# A nanobody interface on a YgiT-type zinc finger protein

The binder covers a surface of the YgiT-type zinc finger domain protein from Methanocella conradii that runs from an aromatic loop residue, across several strands, to one face of a helix. All structures and effects on binding described here come from computational prediction, not from experiments.

Target sequence: MAQYRCCFCNGKRKRGKADYMIKLGEEVIIIKNVPVLICENCGERFYSLGVSRKMEKIIKAYREGTIPLAASKTILATEIAFSTNMAAFSA

Starting nanobody (VHH) sequence: QVQLVESGGGLVQAGGSLRLACIASGRTDDIFIVAWFRQAPGKEREFVAAIPNILDGTYYGESVKGRFTISRDNAKNTVYLQMNRLKPEDTAVYFCAASEEYSRRISSPELYDFWGQGTQVTVSS

In silico complex, binder last:
């Protein structure tokens, strides 16, 4: 019972899945469909120790180059600086 | 059950350094994140620093960023807080805390289920 309550707002936590984004130096990787508990009231996400340990193993395998190419998908990303002059895009 | 014991506190002159240690015992495989908090008399507990067991990164409160460094020695089940360029404002009881769950709100004391008894750090001018 207590494990289903958010420690921040006392809302109900429900099992769900979420993508986990992590920045490794200049690279960003996304671990898809991670099991989480999500607070229905405030939206806070909670990750168990077992889930977190598996994410650690995935990150280690990625850094060591042992993840098969077929098990990953490369996606396009665009970086836009906050300092971009938005007025330059007016026609 | 996890027990946390702090050590390394004491009296130091302003500008000096101290290294605190948080030694974990019991079911230490259940710990995801360790943090340091501090509390000066009459003040709320303040987040100092945190180090998760995974997912890269160390986290610092604004008042200590650049002066304090948190690190981990997994072989000894010990988390260290290196405190450099200490100021009288750093005077407080420093508490080690741990949680078995991860959340982005690592600076909130409510996340942490296990707490040490604290160690006094006093910085004289």
């Amino acid at each position: 019972m207590a494990q289903y309550r958010c420690c921040f707002c006392n809302g109900k936590r429900k099992r769900g899945k979420a993508d986990y984004m992590i920045k490794l130096g200049e690279e960003v990787i996304i671990i898809k469909n991670v099991p989480v508990l999500i607070c229905e009231n405030c939206g806070e996400r909670f990750y168990s120790l077992g889930v977190s340990r598996k994410m650690e193993k995935i990150i280690k395998a990625y850094r060591e180059g042992t993840i098969p190419l077929a098990a990953s998908k490369t996606i396009l990303a665009t970086e836009i600086a906050f300092s971009t002059n938005m007025a330059a895009f007016s026609a | 059950q996890v027990q946390l014991v702090e050590s390394g506190g004491g009296l130091v002159q302003a500008g000096g350094s101290l290294r605190l240690a948080c030694i974990a015992s019991g079911r230490t495989d259940d710990i995801f994140i360790v943090a340091w908090f501090r509390q000066a008399p009459g003040k709320e507990r303040e987040f100092v620093a945190a180090i998760p067991n995974i997912l890269d990164g160390t986290y610092y409160g604004e008042s200590v960023k650049g002066r304090f460094t948190i690190s981990r020695d997994n072989a000894k089940n010990t988390v260290y807080l290196q405190m450099n360029r200490l100021k009288p404002e750093d005077t407080a009881v420093y508490f080690c805390a741990a949680s078995e769950e991860y959340s982005r709100r690592i600076s909130s004391p409510e996340l942490y289920d296990f707490w040490g008894q604290g160690t006094q750090v006093t910085v004289s001018s």

Numbering is sequential along each chain, with no antibody scheme applied. At the start, the binder's CDR3 lies against target Phe8, Arg13, Tyr20, Glu44, Phe46 and Tyr47, while CDR1 and CDR2 meet the helical stretch from Leu49 to Glu56. Each mutant is made from, and compared with, the best design so far, called the parent. All mutations are in the binder.

## CDR3 along Phe8 and the strands

The first mutant, E110D, shortens a CDR3 glutamate that rests against target Phe8. Predicted binding is essentially unchanged, and the parent is retained. Asp110 still touches Phe8, suggesting that the contact does not need the longer side chain.

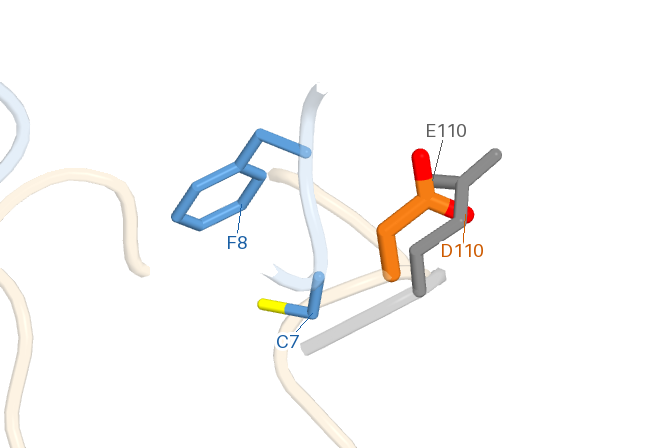
E110D beside target Cys7 and Phe8, with the old side chain in gray, the new one in orange and target residues in blue. Dashes in these pictures mark polar contacts in a single prediction; a bond that most other predictions lack is treated as absent in the text.

S103G removes the side chain of Ser103, which hydrogen-bonds to target Glu44 and packs against Phe46. The mutant is expected to be a much weaker binder and is not kept. It has no reliably modelled position on the target. Glycine offers no hydroxyl and loosens the backbone, either of which could matter.

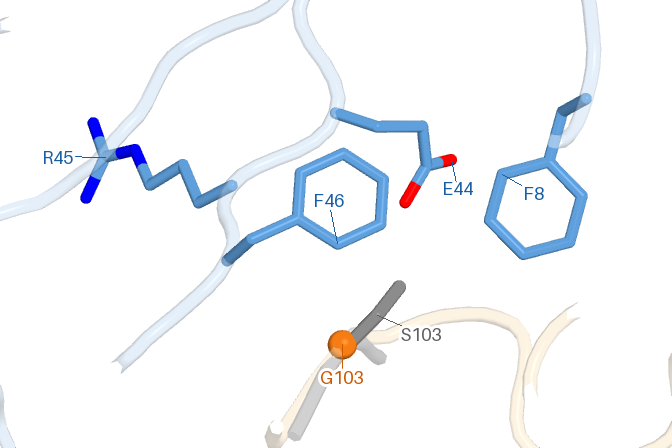
S103G with target Phe8, Glu44, Arg45 and Phe46.

Y102P and R104Y are tested together. Binder Tyr102 pairs its backbone with that of target Tyr47, packs against Tyr47 and Tyr20, and hydrogen-bonds to Tyr20, whereas Arg104 only grazes Glu44. The pair is computed to be strongly unfavorable, and no dependable complex emerges. Proline lacks the amide hydrogen used in backbone pairing, a plausible cause, but the two mutations are not separated.

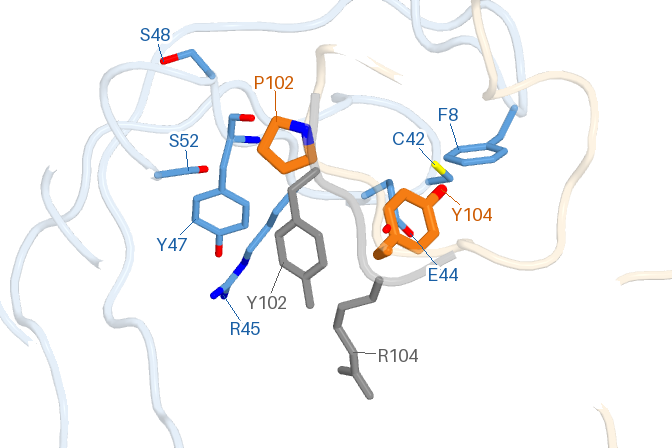
Y102P and R104Y overlaid on the parent's pose, near target Glu44, Arg45 and Tyr47.

S103Q puts a longer polar side chain in place of the serine that meets target Glu44 and Phe46. This mutant is far inferior by the score, and its placement is uncertain. Glutamine can donate hydrogen bonds, so polarity alone seems insufficient; it may be too long for the site.

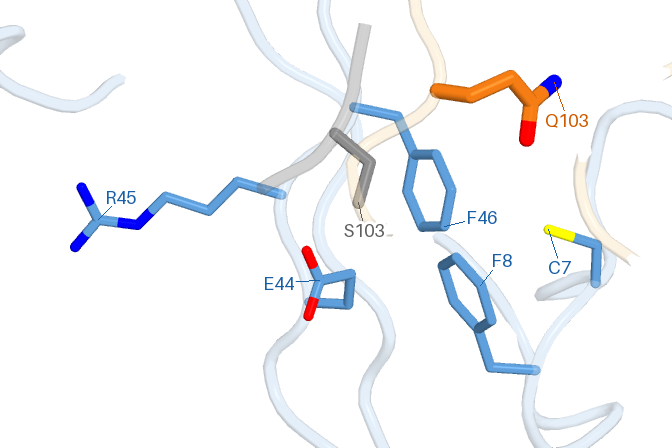
S103Q overlaid on the parent's pose, with target Phe8, Glu44 and Phe46.

With S103P, the same serine, bonded to target Glu44 and lying against Phe46, becomes proline. The result is a much poorer predicted binder, again without a trustworthy pose. Proline is compact, but it cannot donate a hydrogen bond and may distort the loop next to Tyr102.

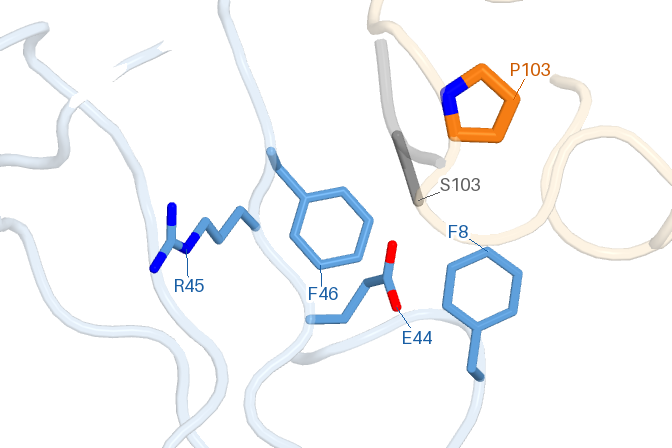
S103P overlaid on the parent's pose, with target Phe8, Glu44 and Phe46.

S108L and E110Q alter two CDR3 residues that both contact target Phe8. Their combined effect is computed to be about neutral, so the parent stays. Leu108 and Gln110 both reach Phe8, and Gln110 also touches Cys7. This edge of the interface appears to accept varied side chains.

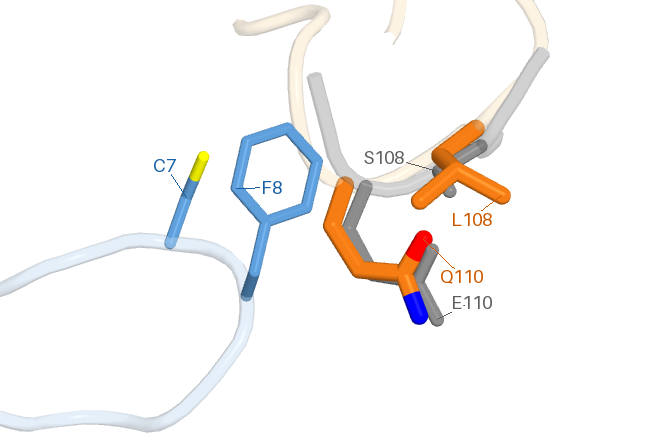
S108L and E110Q beside target Cys7 and Phe8.

R105H replaces an arginine that lies against target Phe8 and Glu44. The mutation is predicted to weaken binding and is dropped. The complex is too uncertain to assign new contacts. Shorter and mostly uncharged, histidine is probably less able to span an aromatic ring and an acidic neighbor.

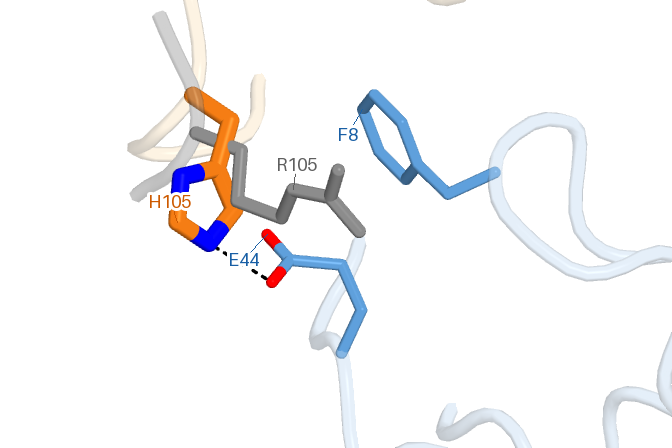
R105H with target Phe8 and Glu44.

## CDR2 and the center of CDR3

P52A changes a CDR2 proline that makes no consistent contact with the target. The mutant is expected to be a stronger binder and becomes the parent. Ala52 makes no steady contact either, but others shift. Binder Phe32 gains target Ser48, and binder Asn53 packs against Leu49 and forms a backbone hydrogen bond to Ser52. Meanwhile, binder Asp29 loses its backbone hydrogen bond to target Arg53, and Tyr102 lets go of Tyr20. The benefit seems indirect: removing the proline may let CDR2 settle differently against the helix.

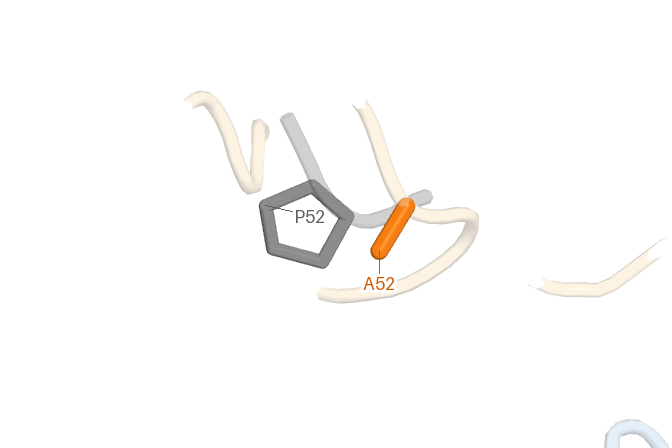
P52A, with no target residue close enough to be drawn.

S103V substitutes a branched hydrophobic residue for Ser103, which in this parent touches target Phe8 and Phe46 and hydrogen-bonds to Glu44. It is inferior by the score and is not adopted. Val103 packs against all of these residues but forms no hydrogen bond. The contacts gained with P52A disappear, the earlier hydrogen bonds of Asp29 and Tyr102 return, and binder Glu101 meets target Phe46. Packing apparently cannot stand in for the hydroxyl.

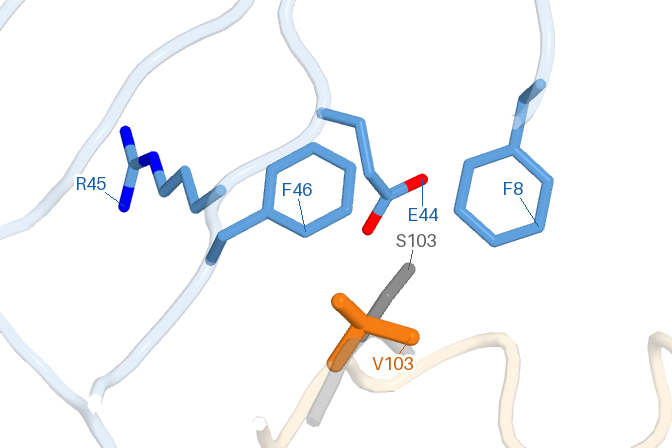
S103V with target Phe8, Glu44 and Phe46.

The next mutant combines N53L and S103K. Binder Asn53 contacts target Leu49 and Ser52, and Ser103 sits among Phe8, Glu44 and Phe46. Together they are predicted to weaken binding greatly, leaving no well-defined pose. Although lysine complements Glu44 in charge, its length may be a problem, as suspected for glutamine; N53L could also contribute.

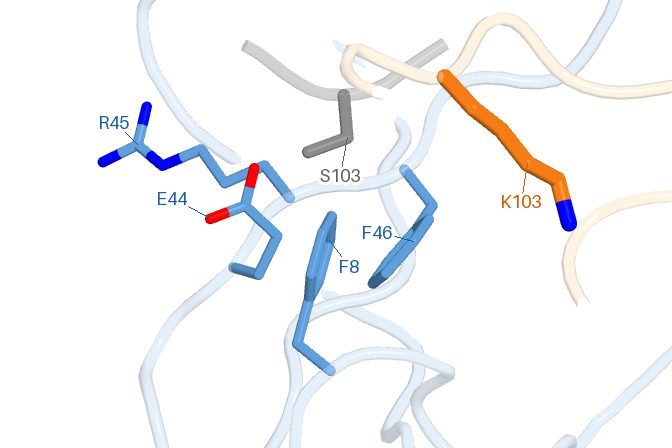
S103K with target Phe8, Glu44 and Phe46.

Y102V removes the ring of Tyr102, a residue that both packs against target Tyr47 and pairs with its backbone. This mutant is a poorer predicted binder, and the parent stands. Val102 preserves the backbone pairing but loses the packing, and binder Asn53 loses its hydrogen bond to target Ser52. The aromatic side chain therefore seems to contribute beyond the backbone contact.

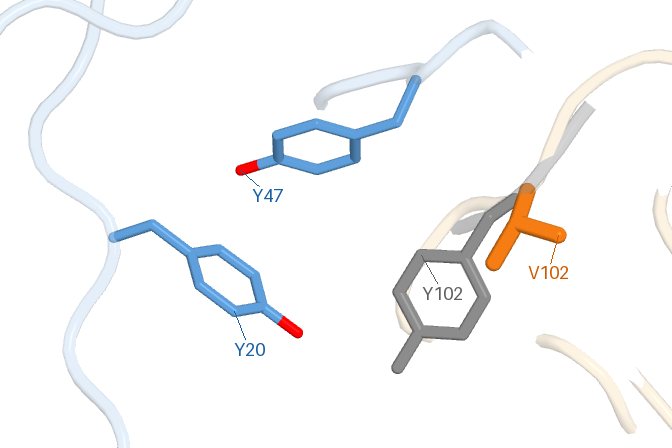
Y102V with target Tyr20 and Tyr47.

I54F enlarges a CDR2 isoleucine that touches target Tyr20 and Ser52 and makes a backbone hydrogen bond to Glu56. The mutation is computed to be favorable and is carried forward with P52A. Phe54 keeps Tyr20 and Ser52 and extends its packing to Met55 and Glu56, though the hydrogen bond is no longer seen. The larger ring probably fills the space between strand and helix more completely.

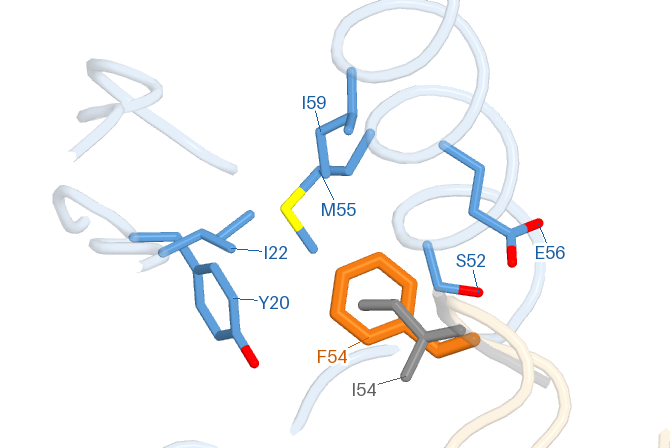
I54F among target Tyr20, Ile22, Ser52, Met55, Glu56 and Ile59.

## Around the rim of the interface

E101Y and S108L change a glutamate that forms a salt bridge with target Arg13 and a serine that touches Phe8. The mutant is expected to be a far weaker binder and is discarded. Tyr101 lies against Leu37, Phe46 and Ser48, Leu108 stays on Phe8, and binder Arg105 gains a salt bridge with Glu44. Because S108L was tolerated in an earlier pair, losing the Arg13 salt bridge is the likelier cause, although E101Y is not tested alone.

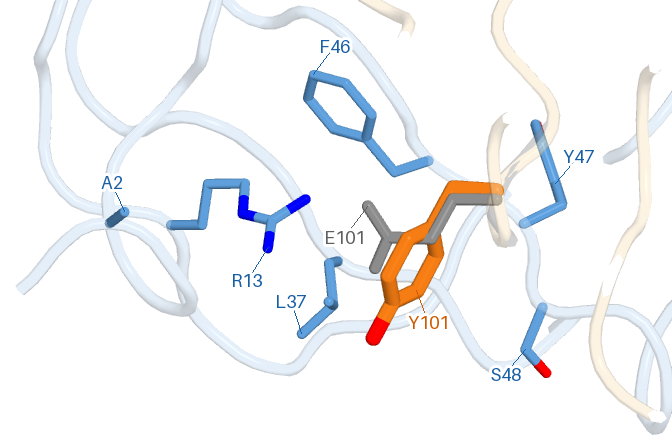
E101Y with target Arg13, Leu37, Phe46 and Ser48.

I31F and R104L affect more peripheral residues: binder Ile31 brushes target Leu49, and Arg104 lightly touches Tyr20, Met21 and Glu44. The pair is inferior by the score and is not kept. Phe31 remains marginal at Leu49, and Leu104 only skims Glu44. These faint contacts do not explain the decline.

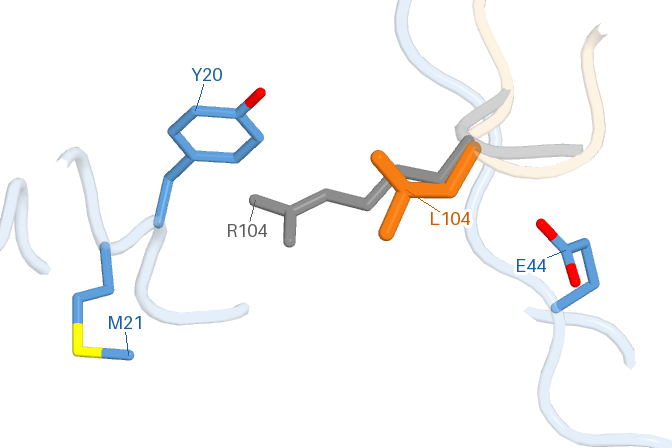
R104L with target Tyr20, Met21 and Glu44.

D56E lengthens a binder aspartate that just reaches the target's Glu56, and L111S replaces a leucine packed against target Phe8 and Phe46. This combination is computed to be highly unfavorable, with no reliable binding position. Serine may leave the aromatic patch uncovered, and the longer acid may add repulsion; their shares cannot be told apart.

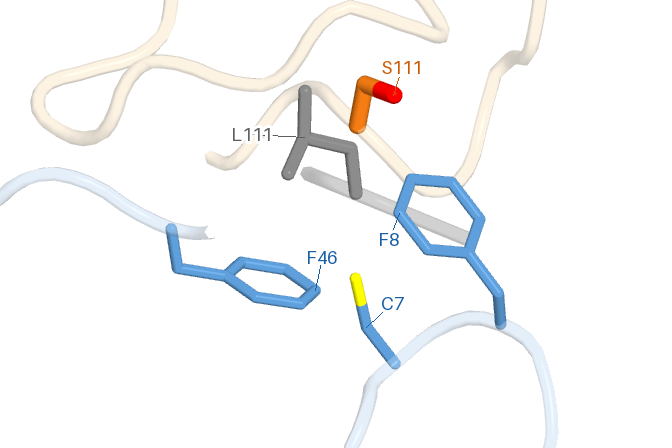
L111S with target Cys7, Phe8 and Phe46.

E100I and D113L turn two CDR3 acids hydrophobic. Glu100 grazes target Leu49, and Asp113 has no stable contact. Predicted binding stays about level, and the parent is retained. Ile100 is as marginal as the glutamate and Leu113 finds no steady partner, so the added hydrophobic surface probably goes unused.

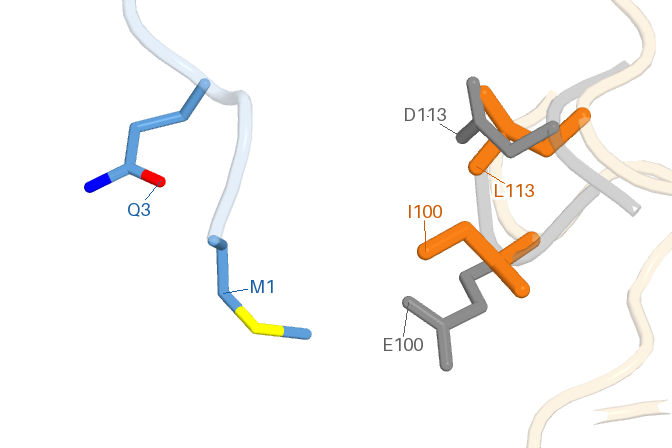
E100I and D113L with target Met1 and Gln3.

## CDR1 and CDR2 on the helix

N53D and G57R introduce opposite charges into CDR2. In the current parent, Asn53 makes only light contact with target Leu49 and Glu56, and Gly57 has no lasting contact. The pair is predicted to strengthen binding, and this mutant becomes the parent. Asp53 packs against Leu49 and forms a salt bridge with target Arg53, despite lying near the like-charged Glu56. Binder Arg57 hydrogen-bonds to Tyr20, and Ser103 adds packing against Glu44. Either new polar contact could account for the gain.

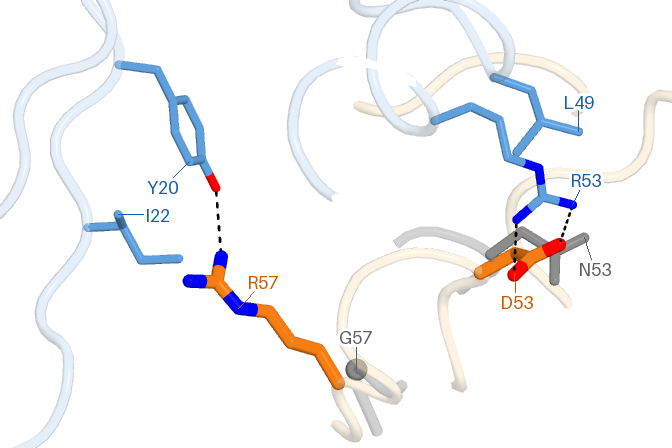
N53D and G57R with target Tyr20, Ile22, Leu49 and Arg53.

F32E exchanges a CDR1 phenylalanine, packed against target Tyr47, Ser48, Leu49 and Ser52, for an acid. The mutant is a much poorer predicted binder and is set aside. No dependable pose is obtained. Glutamate likely both forfeits the ring's packing and forces a charge onto an uncharged patch.

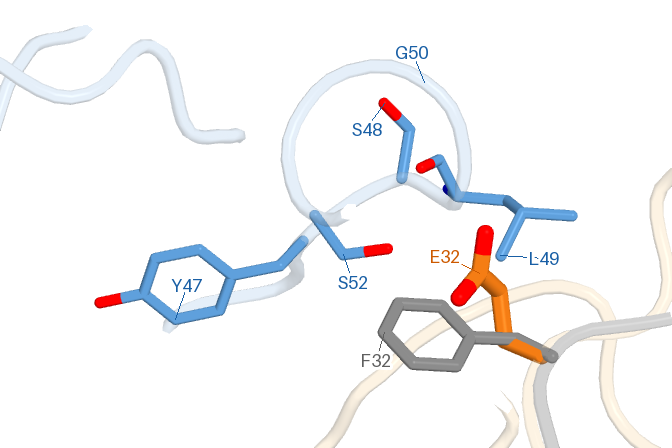
F32E overlaid on the parent's pose, with target Tyr47, Ser48, Leu49 and Ser52.

D53F places an aromatic ring at binder Asp53, which touches target Leu49, pairs with Arg53 and lies near Glu56. It is far inferior by the score, so the aspartate stays. Phe53 loses the salt bridge and the Leu49 packing and only brushes Glu56. Binder Phe54 trades target Ser52 for Ile22, Phe32 loses Ser48, and Arg57 loses its bond to Tyr20. The lost charge pair and the added bulk probably unseat CDR2, though this does not show how much N53D contributed earlier.

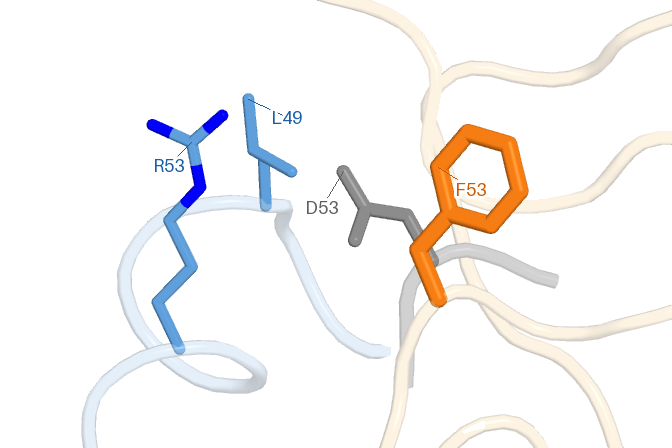
D53F with target Leu49 and Arg53.

## What the target wants from a binder

The best design carries P52A, N53D, I54F and G57R, all in CDR2. It is expected to be a much stronger binder than the starting nanobody, and its interface is predicted with moderate confidence.

Final sequence: QVQLVESGGGLVQAGGSLRLACIASGRTDDIFIVAWFRQAPGKEREFVAAIADFLDRTYYGESVKGRFTISRDNAKNTVYLQMNRLKPEDTAVYFCAASEEYSRRISSPELYDFWGQGTQVTVSS

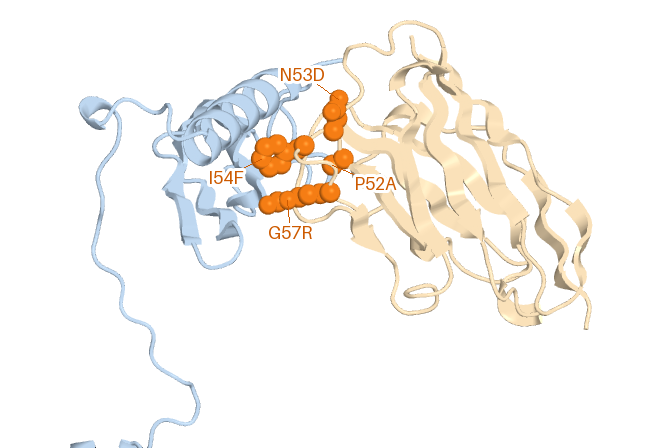
The final complex, with the target in pale blue, the binder in pale orange and side chains that differ from the start as orange spheres.

Along the strands and adjoining loops, the predictions favor the CDR3 chemistry already present. Binder position 103 prefers serine, small and able to hydrogen-bond to target Glu44. Position 102 favors an aromatic residue that packs against Tyr47 while pairing with its backbone, and position 105 favors arginine over histidine beside Phe8 and Glu44. An acid at 101 facing Arg13 and a hydrophobic residue at 111 covering Phe8 and Phe46 also look worth keeping, although that evidence comes from paired mutations.

On the helix side, the predictions favor phenylalanine at binder position 32, against target Tyr47 to Ser52, and at 54, where in the final design it reaches from Tyr20 to Met55, Glu56 and Ile59. They also favor alanine over proline at 52, and the combination of aspartate at 53, facing target Arg53, with arginine at 57, facing Tyr20.

The changes predicted to weaken binding, and so to be avoided, include replacing Ser103, trimming the ring at 102, and placing an acid at 32 or a bulky aromatic at 53. Binder positions 100, 108, 110 and 113 appear more tolerant, but the mutations tried there bring no predicted gain.